User: The target is a probable GTP pyrophosphokinase from Rhodobacterales. What site does this 66-residue minibinder occupy?

Target sequence: MGQIGKAFELALAAHAGQSDRAGAPYIGHVARVAASIPDGPDAETAQVVALLHDVVEDTDVTLETIEREFGPGIAATVDALTHREDEPPEDYHARIKADPLAITVKCADLEDNSDPARLAVLPDVTRKRLEQKYAATRAALEE

Starting binder: MDEFEEFFEAAFSIDDIDESLSRYFKNARKARKFYKDEELEKRLAELREDLEEFVERLVRRKEAEQ

The two are predicted to dock like this:
């Protein structure tokens, strides 16, 4: 099995039972983020990272496992995308901005999170808070 | 275009997840390259629906194996 299939299988197992804010299986968000990666020389690597981008943050999967299964480069980018406990937003964004592959994946992540169809099913208070959050993150990454 | 339709008509297989997903992701990248504005949004929505259906089939099949 190639790296995309391997990453998907790991993410499918790790996110089992998890739902997004609209109540759909979380693995769907992960797959859509990977599918929205722009064409380019690093697109397939970015897709692997996209499939894995929340497994350390939201599951019991460790960076050690990612490094062992996918190598240190992919593990470093997943680490850059993993928000740390009590980390200020500007420090988290700086780690992302230091890794061009992380920027690519984070932009795809923001695009899926900002999808009007997905946001429209949320309560108004939650939708407005998330819209503001995503706009602020997008602006910070463009600095 | 005929190759694009042929891809959507091809059965996805649990035994070929890597090839199936790689082809899906490549087609999404191609759509972003060749379509713009409203047509791009339509094509991406169609790809997203097909991907979500495929993912749901994988989830259901894995659960049935338990």
């Amino acid at each position: 099995m190639g790296q995309i299939g391997k990453a998907f299988e790991l993410a499918l197992a790790a996110h089992a039972g998890q739902s997004d804010r609209a109540g759909a299986p979380y693995i769907g968000h992960v797959a859509r983020v990977a599918a929205s990666i722009p064409d380019g020389p690093d697109a397939e690597t970015a897709q692997v990272v996209a499939l894995l981008h929340d497994v350390v943050e939201d599951t019991d999967v460790t960076l050690e496992t990612i490094e062992r299964e996918f190598g240190p480069g992919i593990a470093a980018t997943v680490d850059a995308l993993t928000h740390r406990e009590d980390e200020p937003p500007e420090d988290y964004h700086a780690r992302i901005k230091a890794d061009p592959l992380a920027i690519t994946v984070k932009c795809a992540d923001l695009e899926d999170n900002s999808d009007p169809a997905r946001l429209a099913v949320l309560p108004d208070v939650t939708r407005k808070r998330l819209e503001q959050k995503y706009a602020a993150t997008r602006a910070a990454l463009e600095e | 275009m005929d190759e694009f339709e042929e891809f959507f008509e091809a059965a996805f297989s649990i035994d070929d997840i890597d090839e199936s997903l790689s082809r899906y992701f490549k087609n999404a990248r191609k759509a972003r390259k060749f379509y713009k504005d409203e047509e791009l949004e339509k094509r991406l929505a169609e790809l997203r629906e097909d991907l979500e259906e495929f993912v749901e089939r994988l989830v259901r099949r894995k659960e049935a194996e338990q």

Model: The site is a mostly helical surface, with nonpolar residues such as I4, F8 and L12 and charged ones such as R32 and D39. The binder covers it with its second and third helices. Every structure and every effect on binding here is a computational prediction, not a measurement.

User: What does R29->L do in the binder's second helix?

Model: R29->L sharply reduces predicted binding. The arginine lies against target P38, D39 and A43, forming a salt bridge with D39 and a hydrogen bond to Q47. With leucine, the binder cannot be placed reliably, plausibly because a hydrocarbon side chain offers nothing to these polar partners. The start remains the running best.

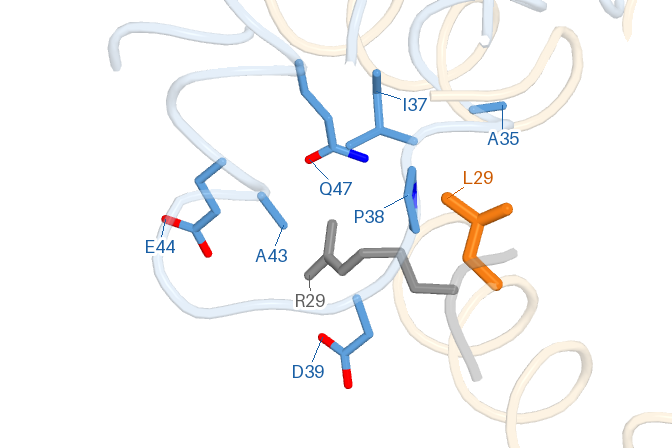
R29->L is overlaid on the earlier pose near target P38, D39 and Q47, with the old side chain gray, the new one orange and target residues blue. Dashes in these pictures mark polar contacts in a single prediction; some don't hold up in repeat predictions, and the text doesn't count them.

User: What about K62->W in the third helix?

Model: The modelled interaction gets stronger with K62->W, and this candidate becomes the running best. Lysine touches only target L12, whereas tryptophan spreads across L12, A13 and A16. Its broad ring probably covers this nonpolar patch better than a thin, charged side chain can.

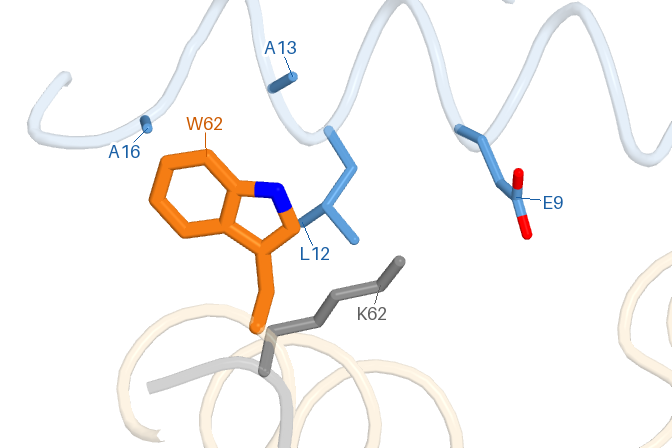
K62->W is shown with target L12, A13 and A16.

User: How does F25->W + L51->M fare?

Model: Predicted binding falls steeply with F25->W + L51->M, so neither is kept. Binder F25 sits among target I4, A34, A35 and Q47, while binder L51 rests on target A31 and R32. The candidate has no dependable bound arrangement. Tryptophan may be too bulky for that space, but methionine could also be responsible.

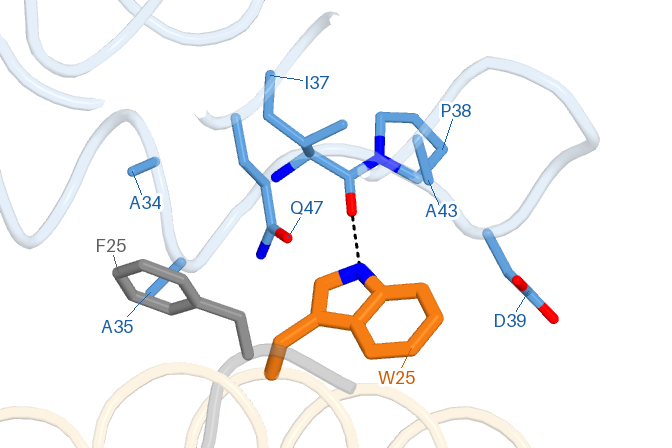
F25->W appears beside target A34, A35 and Q47.

User: And S22->R + L58->A?

Model: S22->R + L58->A improves predicted binding, and both carry forward. In the second helix, serine only grazes target I4, while arginine settles against it. In the third, alanine keeps leucine's contact with target F8. Binder I17 and F54 also gain contact with F8, and binder L21 with target I4. In exchange, binder R48 loses its packing against target R32, E52 its salt bridge there, and F25 its contact with target L51. The helices may be seating differently, though this candidate cannot show which change matters.

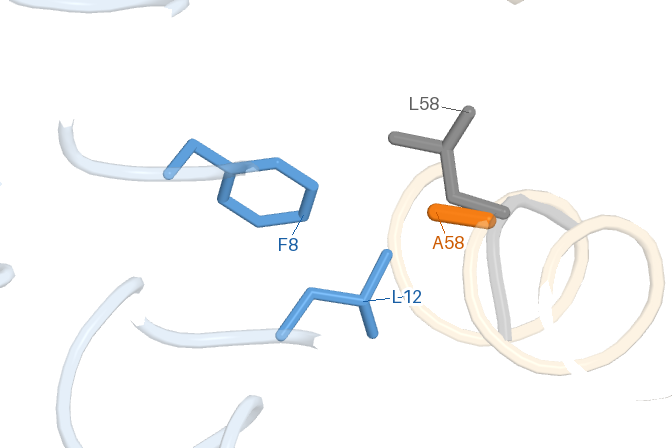
L58->A is drawn with target F8 and L12.

User: What happens with E52->D?

Model: Predicted binding is essentially unchanged by E52->D, so glutamate stays. In the running best, this third-helix residue has no persistent target contact, and aspartate only brushes target R32. There seems little to gain or lose.

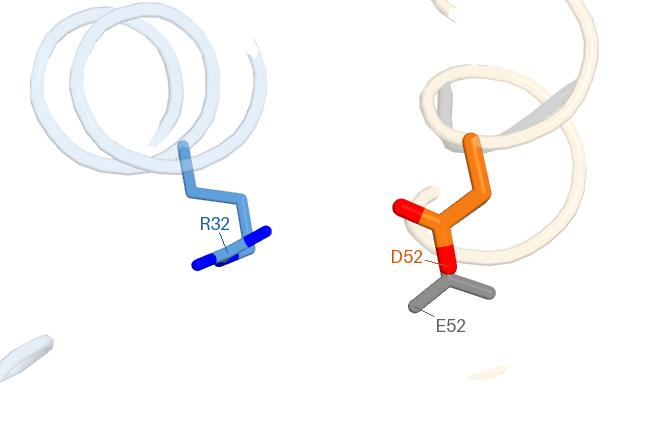
E52->D is shown near target R32.

User: How about A28->D in the second helix?

Model: A28->D makes the modelled interaction much weaker and is dropped. Alanine makes glancing contact with target A35, and the aspartate candidate cannot be positioned with confidence. A charge there may be awkward in this particular design, but so faint a contact does not explain so large a loss.

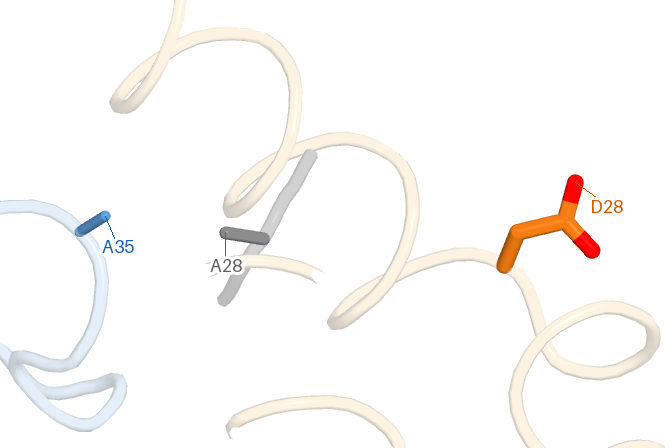
A28->D is superimposed on the earlier pose beside target A35.

User: What does K33->R do?

Model: K33->R leaves predicted binding about level, and the running best keeps lysine. This second-helix residue forms a salt bridge with target D39, which arginine scarcely reaches. That suggests the bridge contributes little.

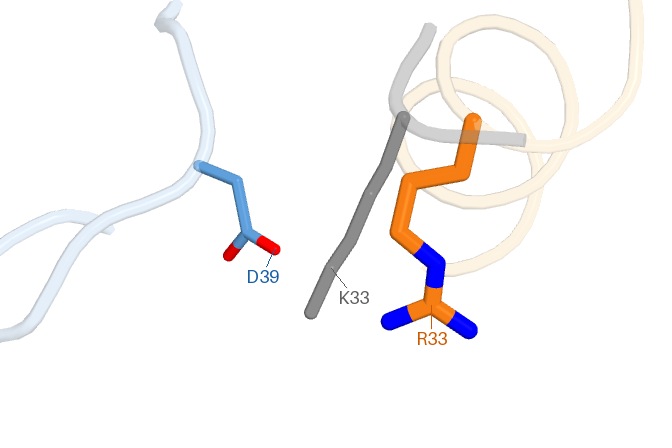
K33->R appears with target D39.

User: And I17->N + A28->S?

Model: With I17->N + A28->S, predicted binding is greatly reduced, and both are discarded. Binder I17, in the second helix, leans on target F8, and binder A28 skims target A35. No reliable complex emerges after the changes. Polar asparagine is probably a poor partner for the F8 ring, although its effect cannot be separated from serine's.

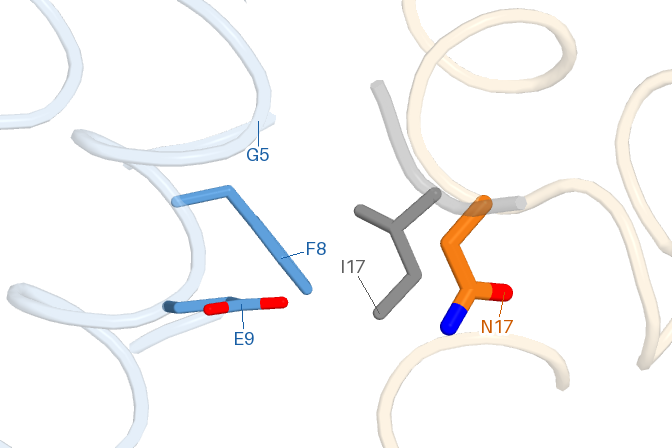
I17->N is shown with target G5, F8 and E9.

User: What about the reversal A58->L?

Model: A58->L weakens the modelled interaction, so alanine stays. Either residue touches target F8. With leucine, binder R48 and E52 regain target R32, but binder F54 leaves target F8, V55 shifts from target G28 to F8, and K33 loses its bridge to target D39. Since binder R22 is retained, this isolates a benefit of alanine, perhaps that it leaves room for neighbors to fit around F8.

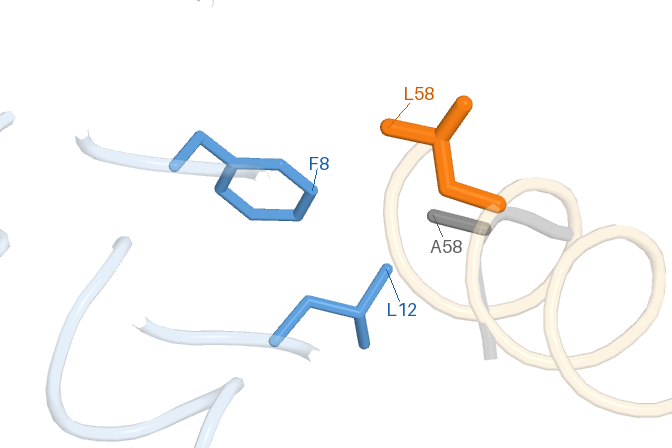
A58->L is drawn beside target F8 and L12.

User: How does R32->A, on the binder's own second helix, turn out?

Model: Predicted binding drops heavily with R32->A, and arginine is retained. It hydrogen bonds to the backbone of target A35 and lies against S36, whereas alanine makes no lasting contact. Elsewhere, binder K33 loses target D39 and V55 loses target G28, while F25 gains target L51 and R48 gains target R32. The long polar side chain may help hold this design in position.

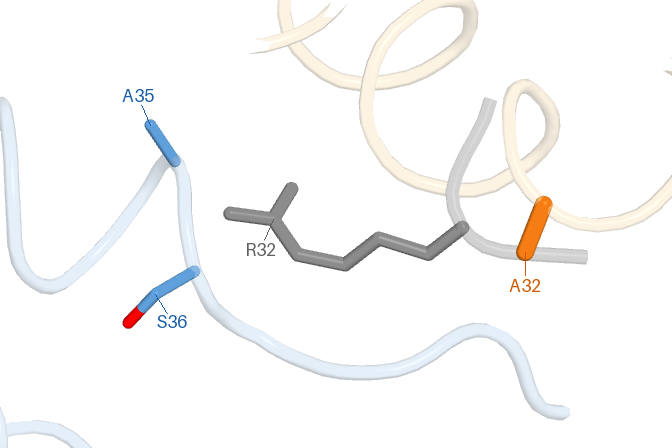
Binder R32->A is shown with target A35 and S36.

User: What comes of R29->H + D37->G?

Model: R29->H + D37->G strengthens the modelled interaction and becomes the running best. Histidine gives up arginine's salt bridge to target D39 and hydrogen bond to Q47, but stays against P38 and D39 and hydrogen bonds to the backbone of I37 and D39. Binder position 37, in a loop, has no stable target contact either way. Binder D18 loses a hydrogen bond to target G2, binder R32 its contact with target S36, and K33 its salt bridge. Histidine's compact polar ring plausibly suits the target loop, though glycine may contribute through the binder's shape.

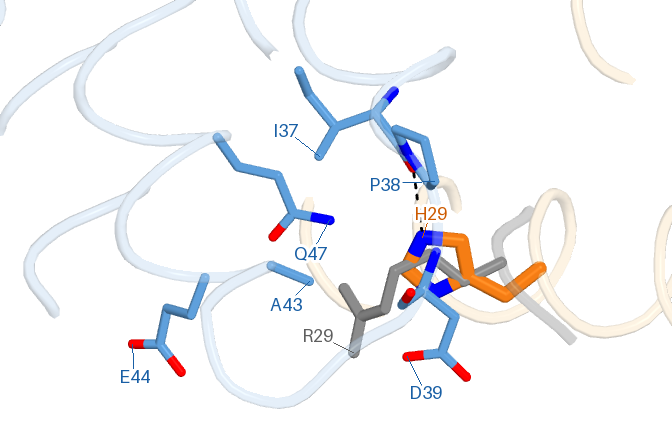
R29->H appears with target I37, P38, D39 and Q47.

User: And E52->D + F54->N?

Model: The modelled interaction is far weaker with E52->D + F54->N, so the pair is set aside. Binder E52 has no regular partner, but F54, also in the third helix, rests against target F8. The candidate's placement is too uncertain to read contacts from. Because E52->D alone is neutral in an earlier design, losing the aromatic ring is the likelier cause.

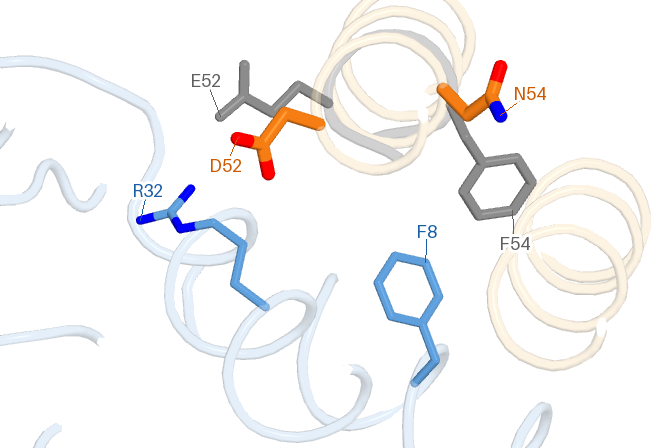
E52->D + F54->N is shown with target F8 and R32.

User: What about D18->E + A28->D?

Model: D18->E + A28->D cuts predicted binding severely, and neither carries forward. Binder D18, in the second helix, touches target G2 and G5 and hydrogen bonds to the backbone of I4 and G5, while binder A28 just reaches target A35. The candidate yields no trustworthy pose. Aspartate suits the exposed backbone at the start of a helix, and longer glutamate might overshoot, but A28->D could also account for the loss.

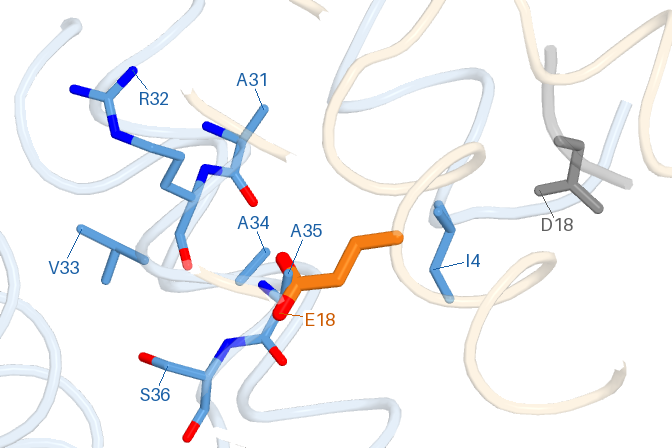
D18->E is overlaid on the earlier pose, with target I4 and A31 through S36.

User: What does W62->G do?

Model: Predicted binding is reduced by W62->G, so tryptophan stays. Glycine loses the contacts with target L12, A13 and A16. Binder A58 picks up L12, while H29 loses its hydrogen bond to the backbone of target D39. This supports the idea that covering the nonpolar patch matters.

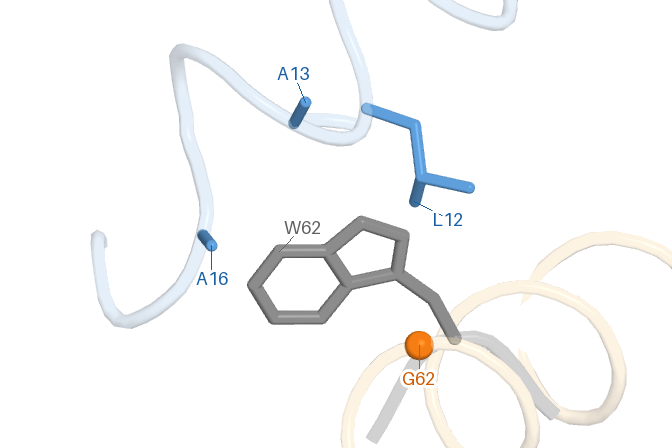
W62->G is drawn with target L12, A13 and A16.

User: How does A28->D + E52->D fare?

Model: A28->D + E52->D leaves predicted binding roughly unchanged, and the running best stands. Binder D28 grazes target A35 as alanine does, and D52 makes a salt bridge with target R32 that glutamate lacks. Aspartate at 28 is therefore not always costly. The new bridge might compensate, or the design with H29 and G37 might accommodate it better, but the contacts do not settle this.

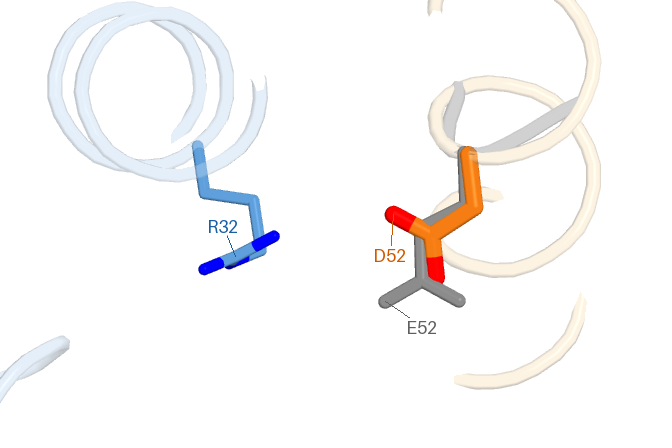
E52->D appears beside target R32.

User: And L51->I + F54->Y?

Model: The modelled interaction gets weaker with L51->I + F54->Y, and neither is adopted. Leucine touches target A31 and R32, while isoleucine keeps only A31. Tyrosine loses phenylalanine's contact with target F8. Binder E52 gains a bridge to target R32 and V55 a contact with target I27, apparently without making up the difference. Either the altered branching or the added hydroxyl could disturb the fit.

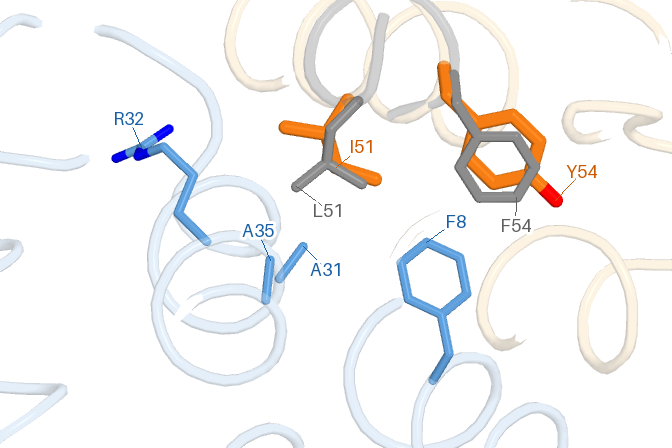
L51->I + F54->Y is shown with target F8, A31 and R32.

User: What happens with E52->D + V59->I?

Model: Predicted binding holds about steady with E52->D + V59->I, so the running best is unaltered. Aspartate again adds a bridge to target R32. In the third helix, valine lightly brushes target L12, P25 and I27, while isoleucine sits against P25 and I27. Added contacts do not necessarily improve a prediction.

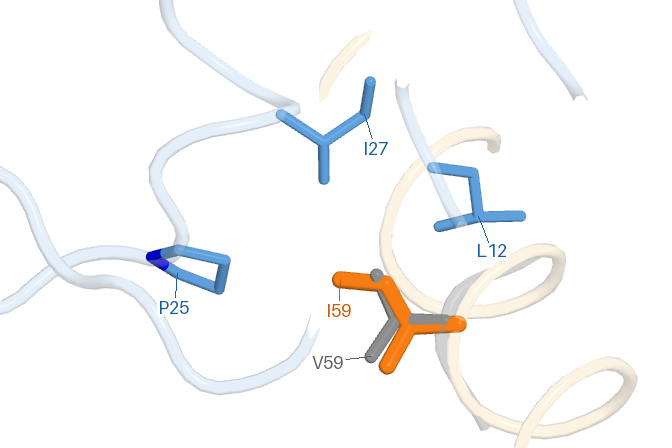
V59->I is drawn with target L12, P25 and I27.

User: Which design is best overall?

Model: It carries S22->R + R29->H + D37->G + L58->A + K62->W. Its predicted binding is greatly improved over the start, and its interface is modelled with confidence.

Final binder: MDEFEEFFEAAFSIDDIDESLRRYFKNAHKARKFYKGEELEKRLAELREDLEEFVERAVRRWEAEQ

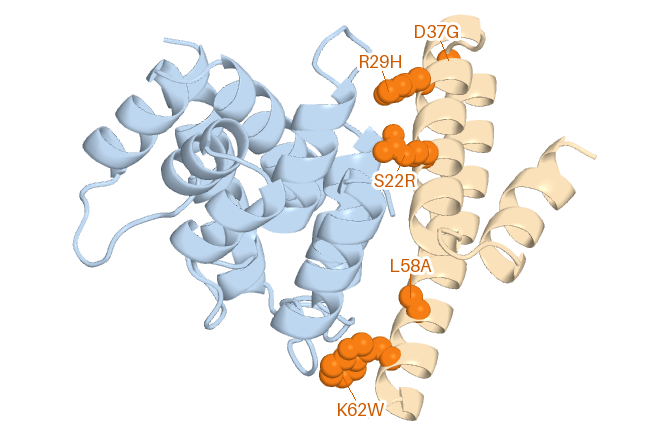
The whole final complex shows the target in pale blue, the binder in pale orange and the side chains that differ from the start as orange spheres.

User: What does this target want from a binder?

Model: The predictions favor a nonpolar surround for target F8, supplied by binder I17, L21, F54 and a small A58, and a broad aromatic at binder 62 over target L12, A13 and A16. Binder F25 extends the hydrophobic face to target I4, A34 and A35, while binder L51 and V55 cover target A31 and G28.

At the edges, they favor polar side chains that reach the target backbone: binder D18 at I4 and G5, and binder H29 at I37 and D39. Binder R22 adds a salt bridge to target E44. Binder R32 seems worth keeping, though it is not a main contact in the final complex.

The predictions disfavor leucine at binder 29 or 58, alanine at 32 and glycine at 62. Polar replacements at 17 or 54 and extra bulk at 25 look risky, although that evidence comes from paired changes. Aspartate at 28 depends on context, and salt bridges from 33 or 52 bring no clear predicted gain.